The target is an HMA domain-containing protein from Beutenbergiaceae.

Target sequence: MTTLTTIDVTGMTCGHCVSAVTNELNEVDGVERVTVELVNGGTSHVTVFSDDELPADALRAAIDEAGYETTGIESHDAEQEFEQLAQVREHEAEKDS

Starting antibody Fv, numbered sequentially along each chain: VH: EVQLVESGGGVVQPGRSLRLSCAASGFTVKDRGMHWVRQAPGRGLEWVAVIKAFSTKTHYVDSVKGRFTISRDNSKNTLYLQMNSLRAEDTAVYFCASPKLGVGRALAYWGQGTLVTVSS VL: DIQMTQSPSSLSASVGDRVTITCRASQSIDDRLNWYQQKPGKAPNLLIFAADNLESGVPSRFSGSGSGTEFTLTISSLQPEDFAAYYCLQGLEYPLTFGQGTRLEIK

Predicted structure:
Amino acid sequence: MTTLTTIDVTGMTCGHCVSAVTNELNEVDGVERVTVELVNGGTSHVTVFSDDELPADALRAAIDEAGYETTGIESHDAEQEFEQLAQVREHEAEKDS
Amino acid sequence: EVQLVESGGGVVQPGRSLRLSCAASGFTVKDRGMHWVRQAPGRGLEWVAVIKAFSTKTHYVDSVKGRFTISRDNSKNTLYLQMNSLRAEDTAVYFCASPKLGVGRALAYWGQGTLVTVSS
Amino acid sequence: DIQMTQSPSSLSASVGDRVTITCRASQSIDDRLNWYQQKPGKAPNLLIFAADNLESGVPSRFSGSGSGTEFTLTISSLQPEDFAAYYCLQGLEYPLTFGQGTRLEIK
Repeated sequence: MTTLTTIDVTGMTCGHCVSAVTNELNEVDGVERVTVELVNGGTSHVTVFSDDELPADALRAAIDEAGYETTGIESHDAEQEFEQLAQVREHEAEKDS
Repeated sequence: EVQLVESGGGVVQPGRSLRLSCAASGFTVKDRGMHWVRQAPGRGLEWVAVIKAFSTKTHYVDSVKGRFTISRDNSKNTLYLQMNSLRAEDTAVYFCASPKLGVGRALAYWGQGTLVTVSS
Repeated sequence: DIQMTQSPSSLSASVGDRVTITCRASQSIDDRLNWYQQKPGKAPNLLIFAADNLESGVPSRFSGSGSGTEFTLTISSLQPEDFAAYYCLQGLEYPLTFGQGTRLEIK
């Protein structure tokens, strides 16, 4: 079962920041994939994929080692998130004209 | 209160092995990046190795790769440095060190060091 | 590897003086520069992290500045306890690398 963990991160300003965060998170045991939605000057959103829920402290430590600040962490069951996302996509596709 | 106490230093001949220990209190060694830093007599500081927080990932300075192994034992809350094939240039005081949250890779906590002397 | 060049190598100064120590990186390290103080026979102490952030418990006469490749540590009014060795450390990438150090002595 795949776990999605979303991390709110401040202080990121560029693509180099994305690489730094991605590299540090990938070095945490259990991290399978990382995606980053960069919001320059605001709160960026990091998604971490793993089989099991990861310790929040491990994710905070990785973000801190990359040089940025964590302002929120949430974990979700990926199956539940995929089902919700699929329903949203179906509604968005139906609304397109 | 965070404390780091190194032990295991001594005088050894070139080509021999030595294992350093760093006993930690006030935090769990699994939860922090744990580092070794050395200082040759009368010389500056040299970073040696890290074992990453919540991870098996390690990094080393080039001069010790293949000879030194950093590890930890979480049940004993202890960091180790296995030093094989020792050379005279490895002579130094060895410190263990660790960051804290909010300082990135800055080393906020330090032990008092243990002396390793490699000589014939 | 990133090379850190620190200047001066040694410095003589009097109590009350303003002192500046410089550290230059061989390539940009953004703000990932840390400063340490080390007294004889002791472990280093963290003074400043991320170029200009003062560590808890460090006197306000210490300050840091710079970004990219050039960084400075300033002591605004030197005190007797400030005579020590000072090191910069880049924390951007492994291997972490120190400058060669600056020995600050009483004139």

All structures and binding outcomes here are computer predictions, not measurements.

## Heavy-chain Val103Gln

Val103, in CDR-H3, only grazed target Asp64. Glutamine left predicted affinity essentially unchanged and was not kept. It grazed Asp64 too, so its amide apparently found no partner. Elsewhere, light-chain Tyr94 gained a hydrogen bond to target Glu65.

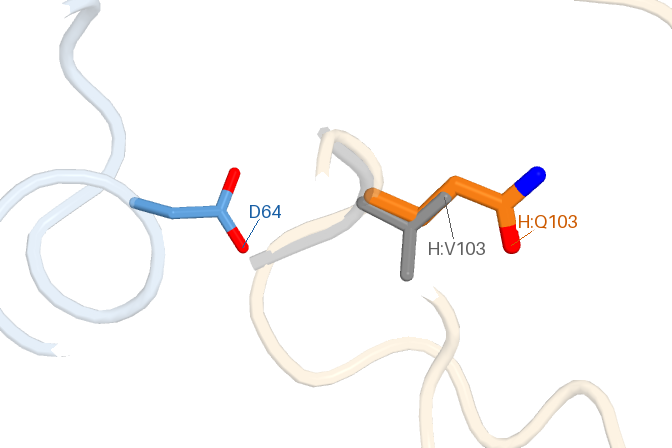
Heavy-chain Val103Gln near target Asp64, with the old side chain gray, the new one orange and target residues blue. In every panel, a dashed line is a polar contact in that particular model; some don't hold up in repeat predictions, and the text doesn't count them.

## Heavy-chain Lys52His

Lys52, in CDR-H2, formed salt bridges with the target's helical Glu24, Glu27 and Glu65. With histidine, predicted affinity decreased sharply, and the complex could not be modelled with confidence. Shorter and mostly neutral, histidine probably could not satisfy this acidic cluster.

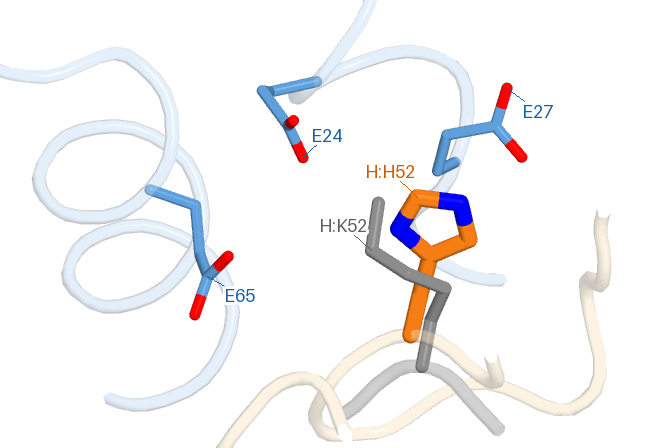
Heavy-chain Lys52His with target Glu24, Glu27 and Glu65.

## Heavy-chain Thr56Asn/Pro99Phe

The backbone of Thr56 in CDR-H2 hydrogen-bonded to target Asp29, while Pro99 in CDR-H3 brushed target Glu65. The double mutant was predicted to bind worse. Phe99 packed against Glu65, but Asn56 held no stable contact. Heavy-chain Lys52, Phe54 and Ser55 lost bonds to target Glu65, Asp29 and Glu27, respectively. A loosened CDR-H2 may have outweighed new light-chain hydrogen bonds to target His16 and Glu65, though neither mutation can be blamed alone.

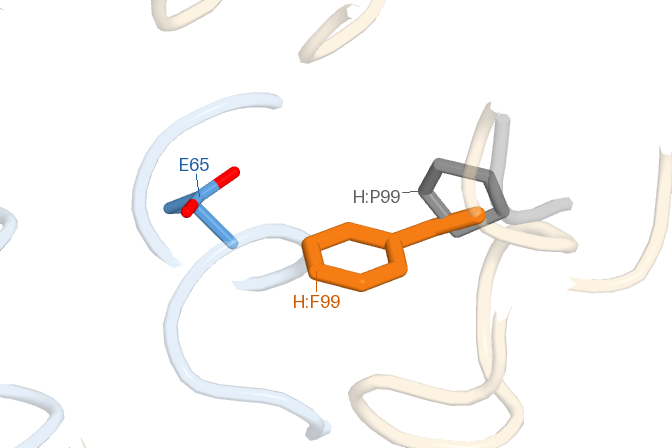
Heavy-chain Pro99Phe beside target Glu65, with the old binder superimposed on the new pose.

## Heavy-chain Phe54Ala

Phe54 lay against target Pro55, Asp57 and Ala58 and made a backbone-to-backbone hydrogen bond with target Asp29. The calculation disfavored alanine. Ala54 had no lasting contact, and its neighbors Lys52, Ser55 and Thr56 each lost a bond to the target. The ring likely braced the whole loop.

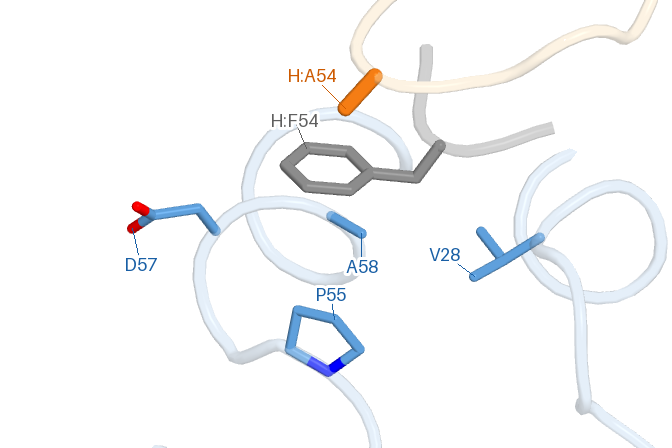
Heavy-chain Phe54Ala with target Val28, Pro55, Asp57 and Ala58.

## Light-chain Leu92Val

Leu92, in CDR-L3, made glancing contact with target His16. The mutant was predicted to bind about as well and was set aside. The shorter valine lost that contact, which presumably contributed little.

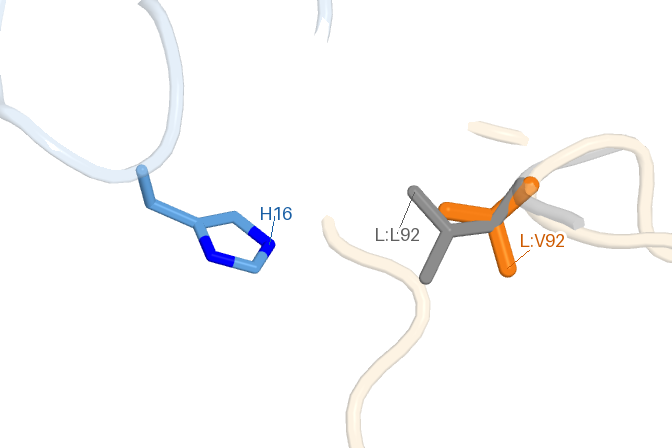
Light-chain Leu92Val near target His16.

## Heavy-chain His59Asn

His59, in CDR-H2, hydrogen-bonded to target Glu27. Predicted affinity decreased with asparagine, which made no consistent contact. Heavy-chain Thr56 also lost its bond to target Asp29, while Lys52 gained packing against Glu27. The smaller side chain may have supported the loop less well.

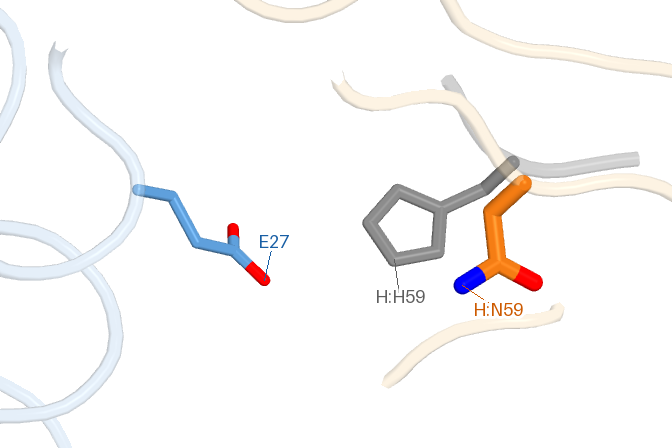
Heavy-chain His59Asn with target Glu27.

## Heavy-chain Gly102Ile

Gly102, in CDR-H3, hydrogen-bonded through its backbone to target Asp64. The isoleucine mutant was predicted to bind more weakly. That bond survived, so the contacts offer no explanation, although a nonpolar group may sit poorly at this polar helix end.

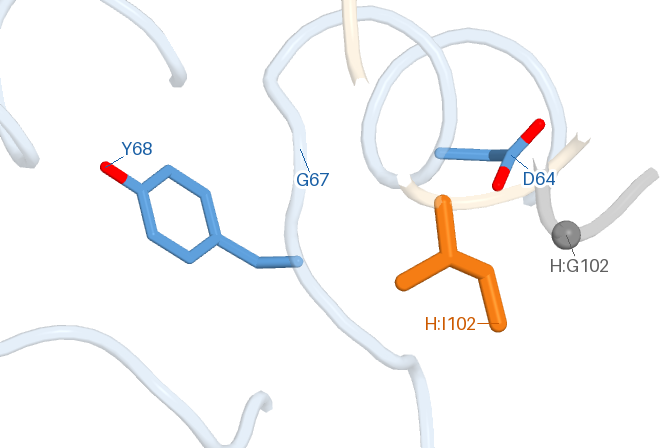
Heavy-chain Gly102Ile with target Asp64, Gly67 and Tyr68.

## Heavy-chain Gly102Ala

Here the same glycine, with its backbone bond to target Asp64, received just a methyl group. The calculation disfavored the change. Ala102 merely skimmed target Asp64 and Gly67, and heavy-chain Thr56 lost its bond to target Asp29. Even a small nonpolar group seemed a poor trade for glycine's flexibility.

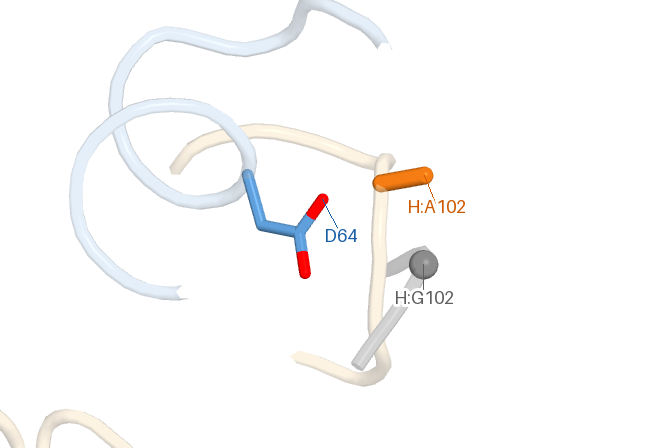
Heavy-chain Gly102Ala beside target Asp64.

## Heavy-chain Gly104Glu

Gly104 made another CDR-H3 backbone hydrogen bond to target Asp64. The mutant was predicted to bind far worse, and no reliable binding pose emerged. Glutamate probably crowded the helix while bringing negative charge close to target Asp64 and Glu65.

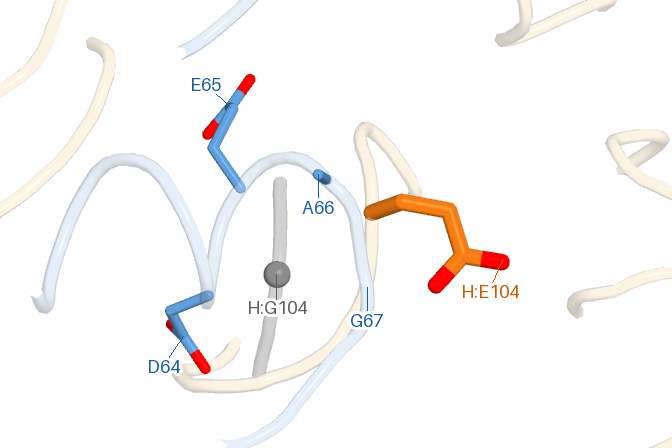
Heavy-chain Gly104Glu with target Asp64, Glu65, Ala66 and Gly67.

## Heavy-chain Gly102Ser

Serine took the place of Gly102, whose backbone bonded to target Asp64. Predicted affinity held about level, and the running best kept its glycine. Ser102 bonded instead to the backbone of target Tyr68. Light-chain Asp30 gained a hydrogen bond to target His16, and heavy-chain Phe54 lost its bond to target Asp29. Unlike alanine or isoleucine, serine may have offset the cost of a side chain by finding a polar partner.

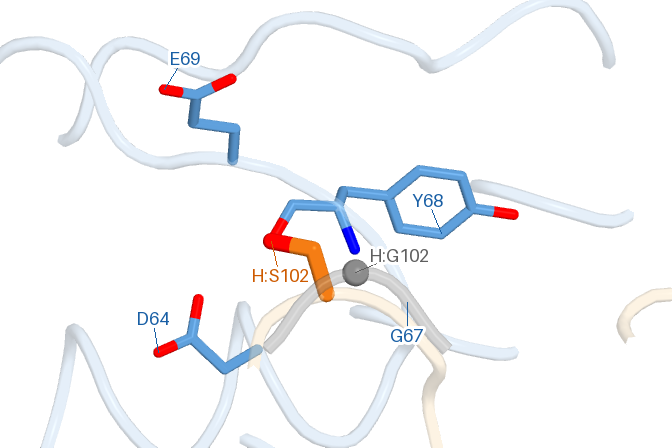
Heavy-chain Gly102Ser with target Asp64, Gly67, Tyr68 and Glu69, the old binder superimposed on the new pose.

## Heavy-chain Lys57Val

Lys57, in CDR-H2, packed against target Glu27 without forming a salt bridge. The valine mutant was predicted to bind more tightly and became the running best. Val57 kept the packing, and heavy-chain Lys52 now leaned on Glu27 too. Lys52 lost its bridge to target Glu65 and His59 its bond to Glu27, so neither seemed essential. Light-chain Tyr94 bonded to Glu65, but it had also done so in several disfavored mutants. Perhaps the compact, β-branched valine supplied the same packing with less flexibility.

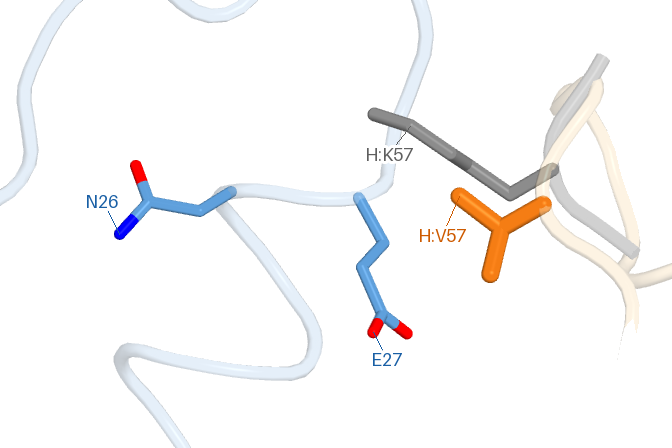
Heavy-chain Lys57Val with target Asn26 and Glu27.

## Heavy-chain Arg32Lys/light-chain Leu92Phe

In the running best, neither heavy-chain Arg32 in CDR-H1 nor light-chain Leu92 had a stable target contact. Predicted affinity increased, and both mutations were carried forward. Neither new residue engaged the target steadily, though heavy-chain Phe54 gained packing against target Pro55. The effect may have been indirect and cannot be assigned to either mutation.

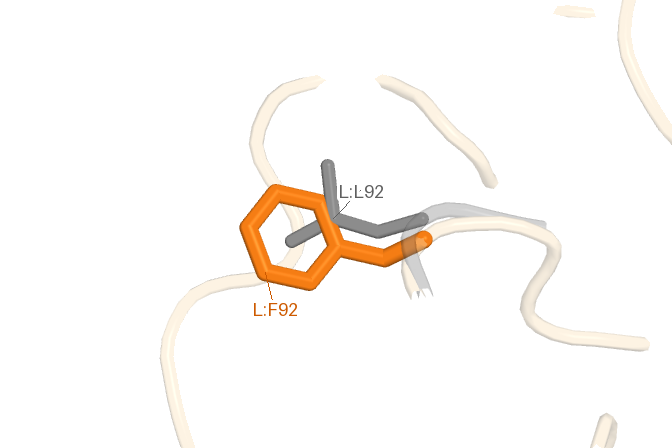
Light-chain Leu92Phe, with no target residue close enough to draw.

## Heavy-chain Lys30Tyr

Lys30, in CDR-H1, made no persistent contact with the target. The calculation favored tyrosine, and this mutant became the running best. Tyr30 hydrogen-bonded to Asp29 in a target loop, and light-chain Tyr94 added packing against target Glu65. The rigid ring probably held a donor in place where the mobile lysine had not.

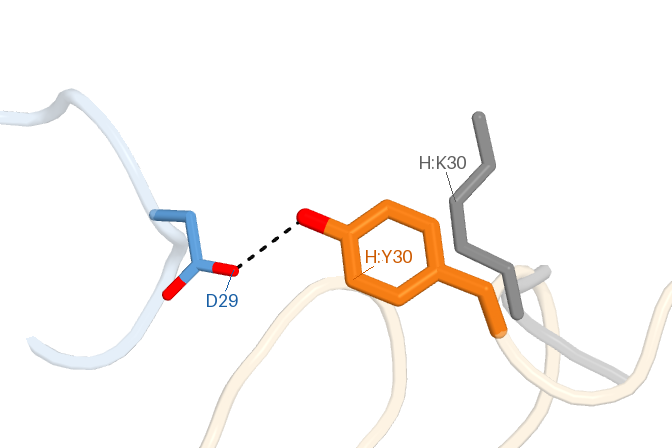
Heavy-chain Lys30Tyr with target Asp29.

## Heavy-chain Gly33Ala

Gly33, also in CDR-H1, had no regular partner on the target. Alanine made no appreciable difference to predicted affinity and was not adopted. It just reached target Glu65, apparently too lightly to matter.

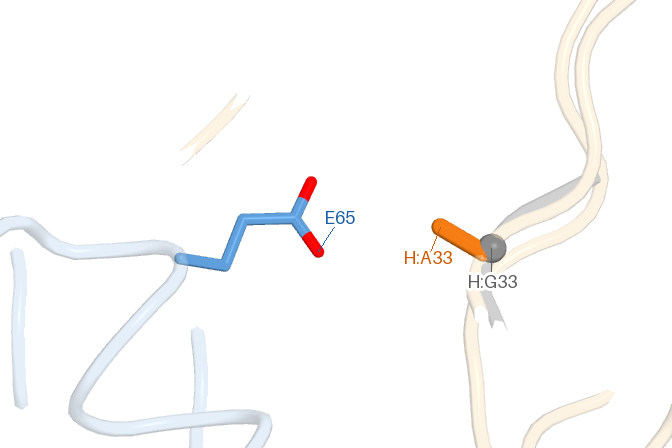
Heavy-chain Gly33Ala near target Glu65.

## Heavy-chain Gly33Ala/Leu101Tyr

Alanine again replaced the noncontacting Gly33, and tyrosine replaced Leu101 in CDR-H3, which rested on the target's helical Arg60 and Asp64. The pair was predicted to bind much like the running best, which stayed. Tyr101 covered the same residues, Ala33 grazed target Glu65, and heavy-chain Lys52 regained its bridge to Glu65. Since Gly33Ala alone had been neutral, tyrosine seemed to offer nothing beyond leucine's packing.

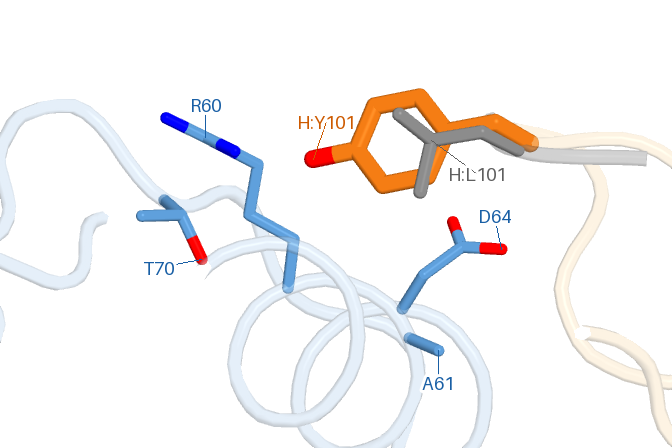
Heavy-chain Leu101Tyr with target Arg60, Ala61, Asp64 and Thr70.

## The overall best

The best design combined heavy-chain Lys30Tyr/Arg32Lys/Lys57Val with light-chain Leu92Phe. Its interface was modelled confidently, and it was predicted to bind far better than the starting antibody.

Final sequence: VH: EVQLVESGGGVVQPGRSLRLSCAASGFTVYDKGMHWVRQAPGRGLEWVAVIKAFSTVTHYVDSVKGRFTISRDNSKNTLYLQMNSLRAEDTAVYFCASPKLGVGRALAYWGQGTLVTVSS VL: DIQMTQSPSSLSASVGDRVTITCRASQSIDDRLNWYQQKPGKAPNLLIFAADNLESGVPSRFSGSGSGTEFTLTISSLQPEDFAAYYCLQGFEYPLTFGQGTRLEIK

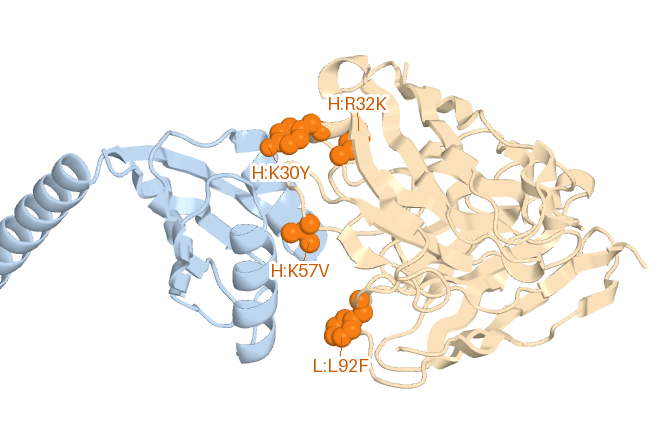
The final complex, with the target pale blue, the binder pale orange and side chains that differ from the start as orange spheres.

## What the target wants

The predictions favored positive charge placed precisely among the target's glutamates. Heavy-chain Lys52 bridged Glu24 and Glu27, and heavy-chain Arg105, never varied, bridged Glu24 and Glu65. Lysines without a salt bridge, at heavy-chain 30 and 57, were better replaced by a tyrosine bonding to target Asp29 and a valine packing on target Glu27.

The calculation also favored keeping the heavy-chain Phe54 ring against target Pro55, Asp57 and Ala58, and glycines at heavy-chain 102 and 104, whose backbones bonded to target Asp64. Serine was tolerated at 102, and leucine or tyrosine served at 101. Light-chain Arg32 and Tyr94, both untested, added hydrogen bonds to target Ala66, Tyr68 and Glu65.

The heavy-chain changes to avoid, by these predictions, were trimming Phe54 or His59, putting nonpolar side chains at 102 and, above all, removing the charge at 52 or placing glutamate at 104.